# Designing a minibinder against a bacterial YCII-related domain-containing protein

Target sequence: MAKAIKVSDLYSQPPGEFYLLYNLTMIIVLDRKITPEEFENAKEVYPDYIKTVVDTEKSVMAVGGEFHIDCEEALISQGSKLENLYGGGYRVSTKEVEYIAMSNFKPVLNKITYEVMDHEIRKKIYSLTKEYLEI

Starting minibinder: NEEDKEILKKIREALKIIARMIKNGDFRDKGHRREIMIMLKILIAQVMQLMKTTKDPELKEEARKLRRELNRLLEFLDRGDNWEEPIVKVLEI

Modelled complex:
């Protein structure tokens, strides 16, 4: 079931040293193809780019918002495990899948690159992104 | 414990220094921006190690919050080389 999650709901308190505009920013957690209305909401922050984080085990993805880490936290709030989460994106104008996110840097898991390099994981990201986001 | 709290305190102090560098525009030079990003990666590694090892659930949550802020700054700085700007954002430090 797709769920819309406000970024402000991911925090128990306002950000400490840094204030970011969260109140109207929404992240959508998808387990099926996005609707046109959801797609426009996912483009709220970047009109030609949708930030994505994929859970390769549960086959769900979080989309939208300003920062990949917020998509990641949205999936964790819905029960995803950190080791299964990979960030990327969807370029709306070209319909191309991207495999790069700063949140992919997870050195405690021996994941030290921003780009997802594992071929099988890239294939899963591609198929989920095309299935859920290409409308 | 007290050692874990001290580690978090040092990470917060480093983050405050980085926040001032960003606010002062030091990140606009490509070389300085990359140096700040290296510092952020080091802090991310430290905070994630603490998240993994601490048995104190409150310290674990504090470390997770710091990881979120560090990651947001890292991604913000990466925009300087490669990125379309968001339509609406406010960054206050």
């Amino acid at each position: 079931m797709a769920k819309a999650i406000k970024v402000s709901d991911l925090y128990s308190q306002p950000p400490g040293e840094f204030y970011l505009l969260y109140n109207l920013t929404m992240i959508i957690v998808l387990d099926r193809k996005i609707t046109p209305e959801e797609f426009e909401n996912a483009k709220e922050v970047y009109p030609d780019y949708i930030k994505t984080v994929v859970d390769t085990e549960k086959s769900v993805m979080a989309v939208g918002g300003e920062f990949h880490i917020d998509c990641e936290e949205a999936l964790i709030s819905q029960g995803s495990k950190l080791e299964n989460l990979y960030g990327g994106g969807y370029r709306v104008s070209t319909k191309e899948v991207e495999y790069i996110a700063m949140s992919n840097f997870k050195p405690v898991l021996n994941k030290i690159t921003y780009e997802v390099m594992d071929h099988e994981i890239r294939k899963k990201i591609y198929s989920l992104t095309k299935e859920y986001l290409e409308i | 414990n007290e050692e874990d709290k001290e580690i978090l305190k040092k990470i917060r102090e480093a983050l405050k220094i980085i926040a001032r560098m960003i606010k002062n525009g030091d990140f606009r030079d490509k070389g300085h921006r990359r140096e700040i990003m290296i510092m952020l990666k080091i802090l991310i590694a430290q905070v994630m190690q603490l998240m993994k090892t601490t048995k104190d659930p409150e310290l674990k949550e504090e470390a997770r919050k710091l990881r979120r802020e560090l990651n947001r700054l890292l991604e913000f700085l990466d925009r300087g080389d490669n990125w379309e700007e968001p339509i609406v954002k406010v960054l206050e430090i």

Every structure here is computed, and every effect on binding comes from how a prediction model rates the interface, so none of it is measured.

## Charged positions on helix 3

The first mutant, R79E, is predicted to destabilize the complex severely. In the starting binder, R79 on helix 3 forms a salt bridge with target E66, hydrogen-bonds to target Y46 and lies against target F67. The mutant cannot be placed on the target with confidence. Glutamate would put a negative charge beside E66, so repulsion is a plausible contributor. The starting design remains the current lead.

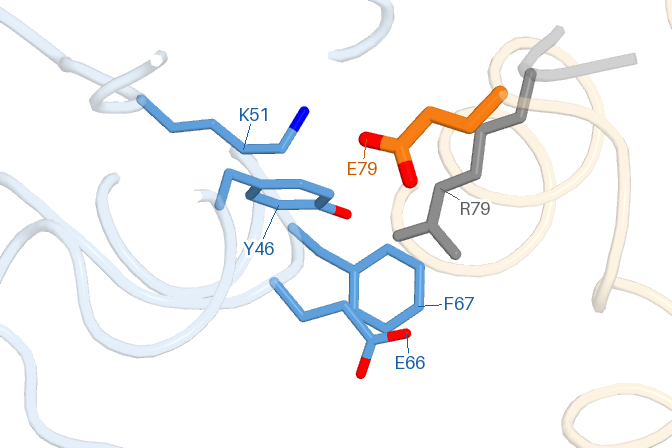
R79E overlaid on the earlier pose near target Y46, K51, E66 and F67, with the old side chain gray, the new one orange and target residues blue. Here and below, any dashes link polar atoms that lie close in one sampled model; the discussion ignores those that don't recur across predictions.

R67W also ranks far lower. Binder R67, on the same helix, pairs with target E72, although it sits near the positive charge of target K106. Tryptophan trades that salt bridge for contact with target I69. The binder moves, and its L15 loses touch with target F18, as does its I87 with target V45 and P47. The new hydrophobic contact apparently cannot make up for these losses.

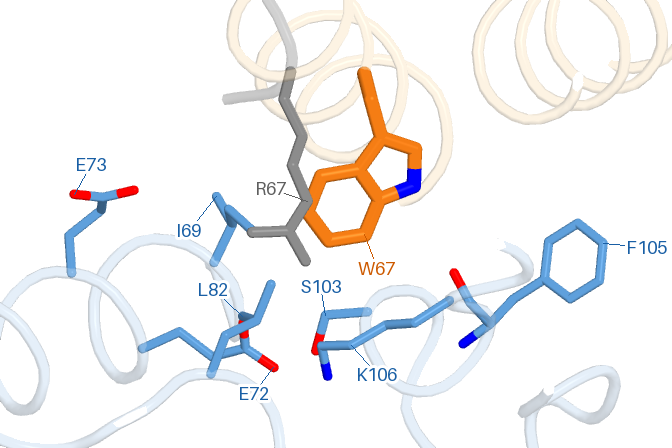
R67W with target I69, E72, E73 and K106.

With R67K, the mutant is again far inferior by the score, and its docking is uncertain. Lysine keeps the positive charge, so charge alone does not seem to be enough. Pairing with target E72 may depend on arginine's longer reach and its flat guanidinium group, which can donate several hydrogen bonds. The lead keeps R67.

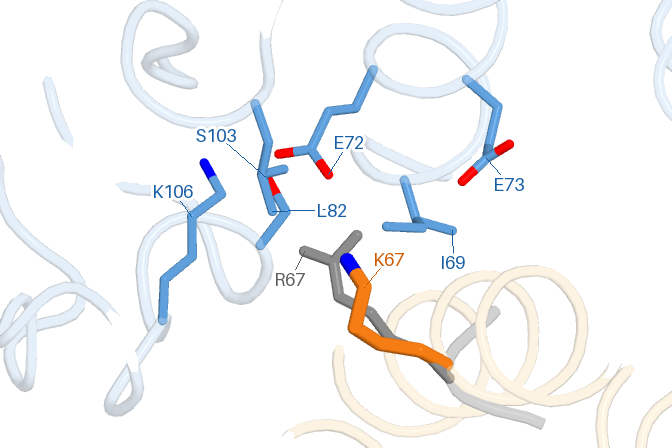
R67K overlaid on the earlier pose near target I69, E72 and K106.

## Positions facing target I69, M102 and P107

N71L is predicted to strengthen binding. The binder's asparagine, in the middle of helix 3, rests against target I69; leucine keeps that contact and also reaches target S103. A nonpolar side chain probably suits the neighboring isoleucine better than an amide, which is costly to strip of water.

The binder also settles differently. Its E75 loses a salt bridge with target K51, its R79 comes near that lysine, and its L15 and R68 leave target F18 and Y11, respectively. The mutant comes out ahead regardless and becomes the current lead.

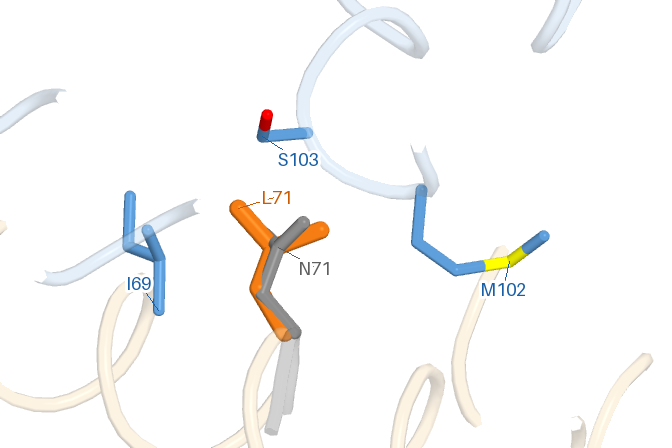
N71L with target I69, M102 and S103.

A45L leaves the ranking essentially unchanged. In the lead, this helix 2 alanine only grazes target P107 and V108. Leucine makes firmer contact with P107 as the binder adjusts its position. There seems to be room for a larger side chain but little reward for it, and A45 stays.

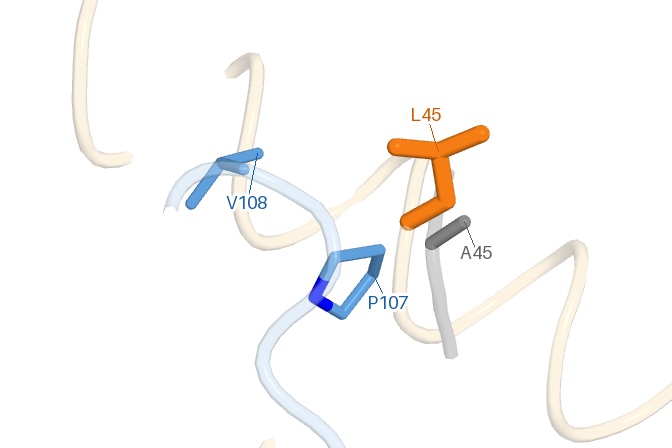
A45L with target P107 and V108.

Binding is predicted to weaken sharply with L74F. Binder L74 on helix 3 sits against target M102, whereas the phenylalanine mutant has no reliable placement. Both side chains are hydrophobic, which suggests a problem of shape: a rigid ring may not fit where the leucine does. The substitution is dropped.

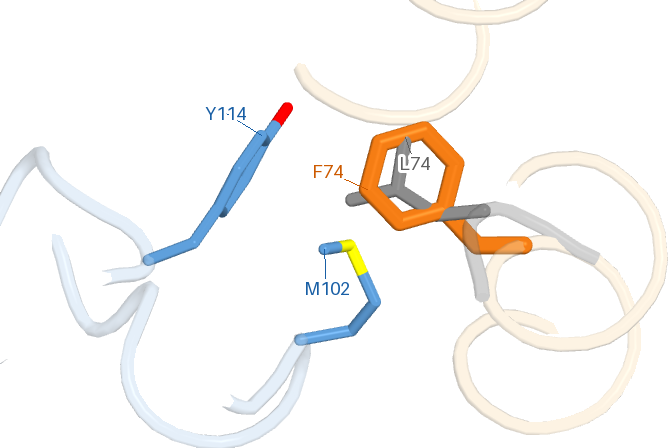
L74F with target M102 and Y114.

## Across helices 2 and 3

The mutant combining R64K, L71A, E75P and K89R ranks far below the current lead. In the lead, R64 forms a salt bridge with target E73, and L71 touches target I69 and S103. Binder E75 lies against target F67 and M102 while hydrogen-bonding to both the side chain and backbone of target H68. Binder K89, in the tail, has no consistent partner.

No dependable structure emerges for this complex. Proline is a natural suspect, since it disrupts helices and cannot make glutamate's hydrogen bonds, and alanine offers less surface than leucine. Their effects cannot be separated here.

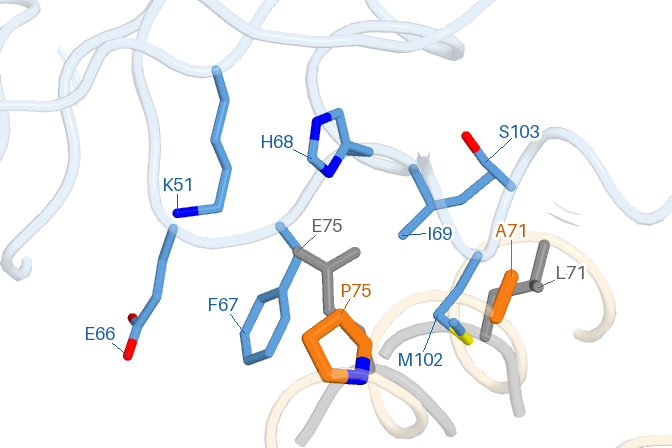
E75P and L71A overlaid on the earlier pose near target F67, H68, I69, M102 and S103.

Together, M48Y, R67V, R68H and R79Y are predicted to destabilize the complex greatly. The lead's M48, on helix 2, contacts target K106 and V108. Its R67 pairs with target E72, R68 lies along target I69 and E73, and R79 now hydrogen-bonds to the backbone of target E66. The mutant's position is unresolved. Stripping arginines from a helix that faces acidic residues is a likely cause, though no single substitution can be blamed.

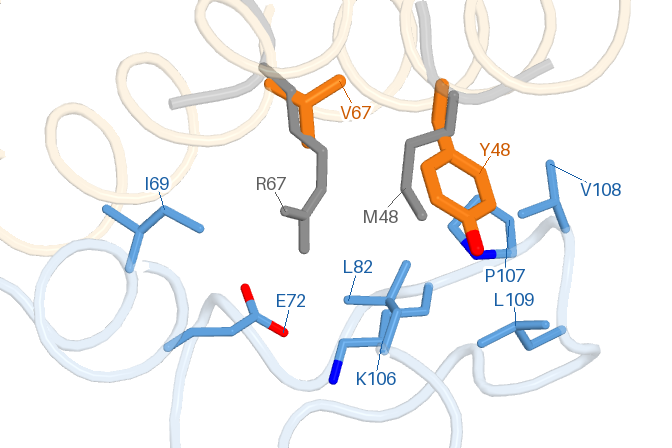
M48Y and R67V overlaid on the earlier pose near target E72, K106, P107 and V108.

M48I, L71I, L74M and E75M give a mutant that is much inferior by the score, with no trustworthy docking. The first three keep the binder hydrophobic at the sites facing target V108, I69 and M102, but change its shape, and β-branched isoleucine is less comfortable in a helix. Methionine at 75 cannot reproduce the carboxylate's hydrogen bonds to target H68. Any of these could contribute.

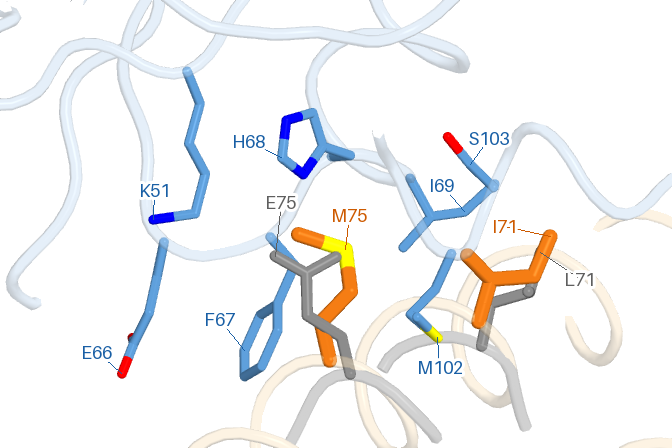
E75M and L71I overlaid on the earlier pose near target F67, H68, I69 and M102.

The combination of K41E, I44M, R67M and R79Y ranks far lower too. Binder K41 and I44 normally sit against target F105 from helix 2. This mutant alters both, reversing the lysine's charge, and also removes the arginines that engage target E72 and E66. Its placement is too uncertain to show which loss matters most.

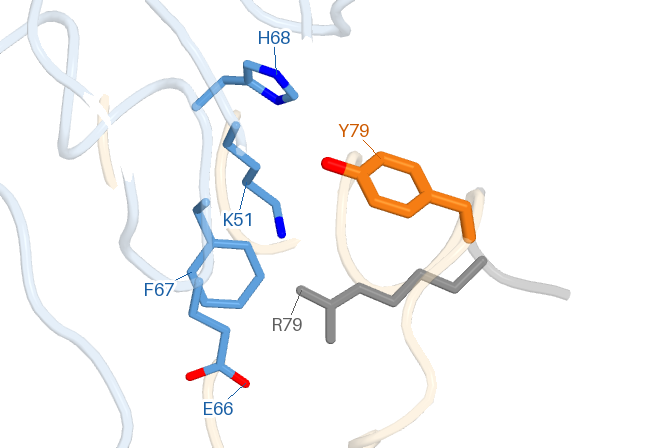
R79Y overlaid on the earlier pose near target K51, E66, F67 and H68.

I44V, Q49R, R64K and K89M are jointly predicted to weaken binding a great deal. Valine shortens the side chain facing target F105, and lysine shortens the one paired with target E73. Arginine adds bulk and charge where binder Q49 only brushes target V108, while position 89 has no regular contact to lose. The prediction yields no convincing arrangement, so the cause stays open. None of these combinations is carried forward, and the N71L design is still the lead.

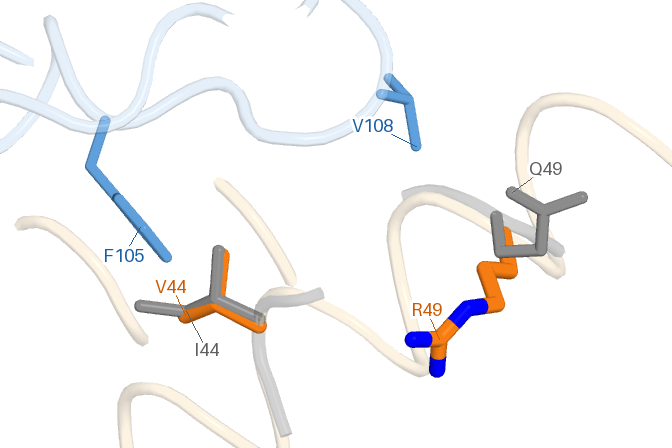
I44V and Q49R overlaid on the earlier pose near target F105 and V108.

## The binder's tail

K89T ranks about level with the current lead. The binder shifts somewhat, but neither lysine nor threonine at this loop position engages the target consistently. The lysine's charge therefore appears to add little, and the lead is unchanged.

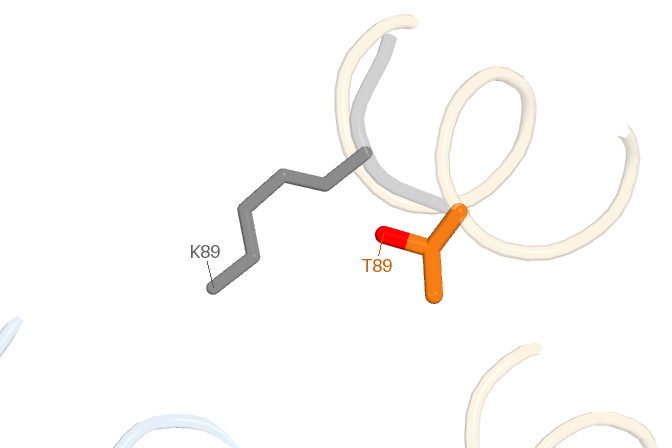
K89T with the old binder overlaid on the new pose and no target residue close enough to be drawn.

K89Y is likewise neither superior nor inferior by the score. In a rearranged complex, tyrosine reaches target A2, L20 and F67, and its backbone hydrogen-bonds to the backbone of target Y19. These new contacts do not explain the flat result, but they do show that touching more of the target need not improve a design. K89 is retained.

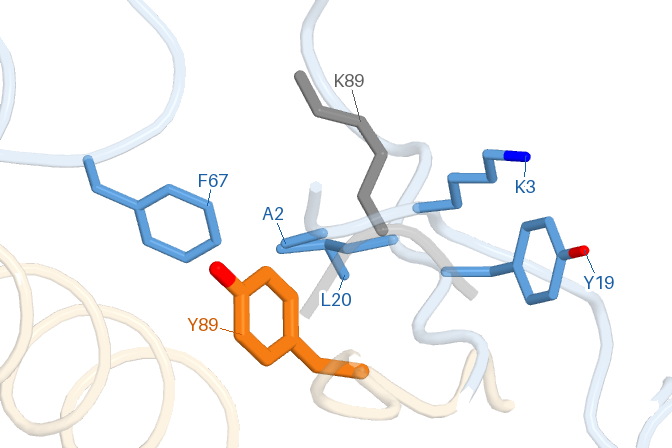
K89Y with the old binder overlaid on the new pose, near target A2, Y19, L20 and F67.

## Positions facing target H68 and V108

E75D is predicted to destabilize the complex markedly. Aspartate keeps the charge and still touches target F67 and M102, but the binder moves and the hydrogen bonds to the side chain and backbone of target H68 disappear. With one methylene fewer, the carboxylate probably cannot reach. This isolated substitution suggests that the lead's E75 matters for exactly where it places its hydrogen-bond acceptors.

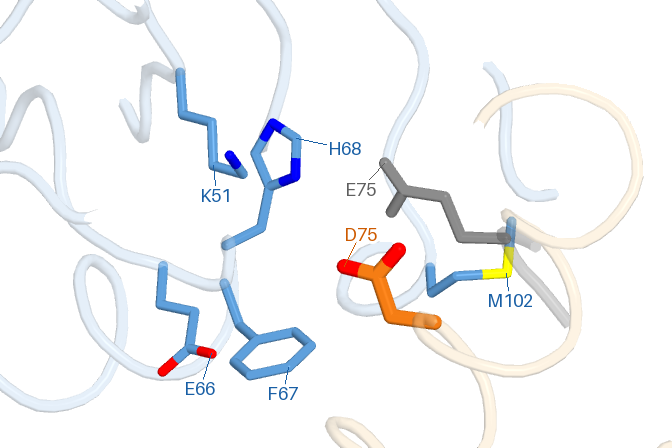
E75D with target F67, H68 and M102.

The M48P mutant falls far below the lead in the ranking and cannot be docked reliably. Methionine offers a long, flexible surface to target K106 and V108. Proline lacks that reach and has no backbone NH to maintain helix 2, so both the contact and the helix supporting it may suffer. M48 stays.

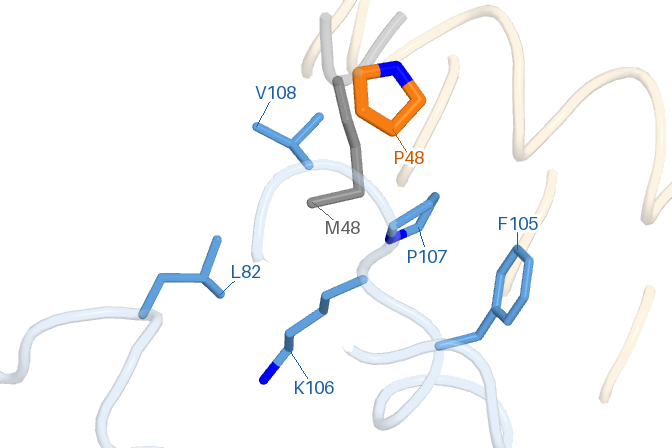
M48P with target F105, K106, P107 and V108.

Combining R68K, R72F, E75I and F76Y is predicted to weaken binding drastically. In the lead, R68 contacts target I69 and E73, R72 lies over target F67 and I69 while forming a salt bridge with target D70, and F76 just skims F67. The mutant, whose binding mode is undetermined, removes the groups that pair with target D70 and H68. That fits the E75D result, although the other substitutions could also contribute. The set is discarded.

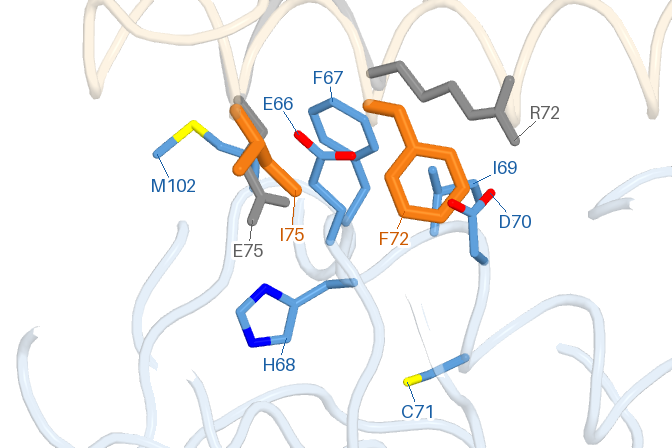
E75I and R72F overlaid on the earlier pose near target F67, H68, I69 and D70.

## Helix 3 and the adjoining loop

The mutant with F76K, D78W, W83R and V90N is superior by the score. On helix 3, D78 touched only target M102, whereas tryptophan spreads across target I100, M102 and Y114, a largely nonpolar patch well suited to an indole ring. K76 rests against target F67, which the phenylalanine hardly reached. As the binder repositions, its L71 also gains contact with target M102.

In the loop, W83 had no lasting partner, and arginine now forms a salt bridge with target E44, though close to the positive target residues K51 and R91. Position 90 makes no stable contact before or after. The tryptophan's packing and the new salt bridge are plausible sources of the gain, but neither is tested alone. All four substitutions enter the current lead.

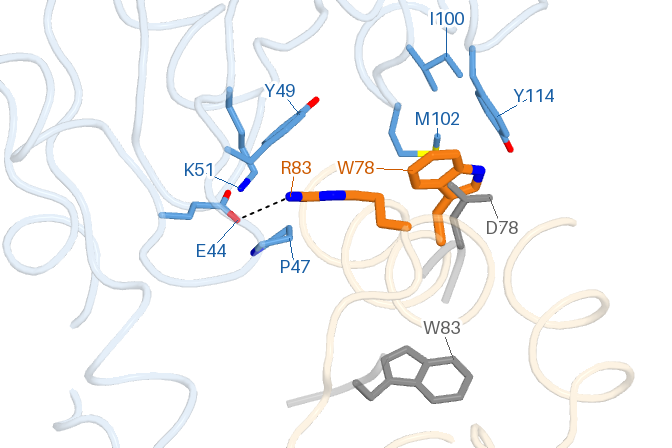
D78W and W83R with target E44, K51, I100, M102 and Y114.

R72K ranks lower than this new lead. Lysine preserves the arginine's salt bridge with target D70 and its contact with target F67, and adds target I69. With the accompanying movement, binder R68 meets target Y11, binder E75 pairs with target K51, and binder R79 hydrogen-bonds to target Y46. The contacts offer no clear explanation for the drop, and R72 is kept.

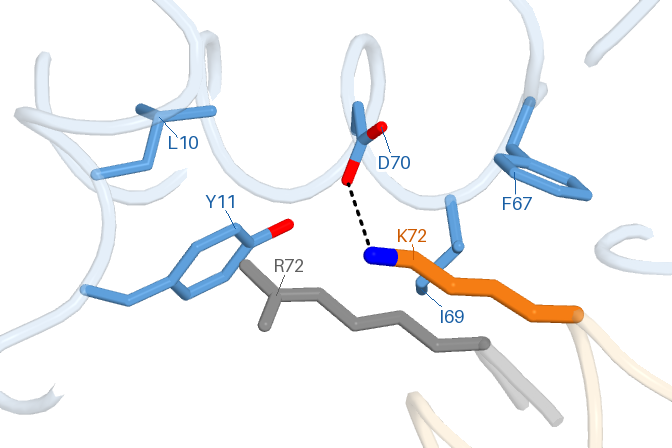
R72K with target Y11, F67, I69 and D70.

## What this target wants from a binder

The best design carries N71L, F76K, D78W, W83R and V90N. It ranks far above the start, and its interface is predicted with confidence.

Final minibinder: NEEDKEILKKIREALKIIARMIKNGDFRDKGHRREIMIMLKILIAQVMQLMKTTKDPELKEEARKLRRELLRLLEKLWRGDNREEPIVKNLEI

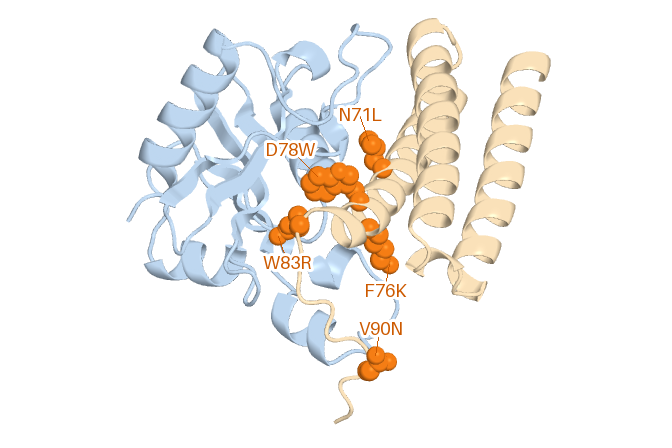
The whole final complex, with the target pale blue, the binder pale orange and side chains that differ from the start as orange spheres.

The predictions favor a binder whose helix 3 combines precisely placed charges with a hydrophobic patch. Its R64 and R68 pair with target E73, R67 with target E72, and R72 with target D70, while R79 hydrogen-bonds to the backbone of target E66. Single substitutions support arginine at 67, 72 and 79; the evidence at 64 and 68 comes only from combinations. Position 75 favors glutamate, which is long enough to hydrogen-bond to target H68.

Around target I69 and M102, the preferred binder residues are leucines at 71 and 74. W78 extends this patch to target I100 and Y114, with K76 and R83 adding contacts nearby, though these are supported only as a group together with N90. On helix 2, binder K41, I44, A45 and M48 cover the target loop from F105 to V108. Positions 45 and 89 tolerate the single substitutions tried, without predicted benefit.

The predictions argue against an acid at 79, tryptophan at 67, phenylalanine at 74 and proline within the contacting helices. They also discourage shortening a charged side chain at 67, 72 or 75, where even a substitution that keeps the charge is expected to weaken binding.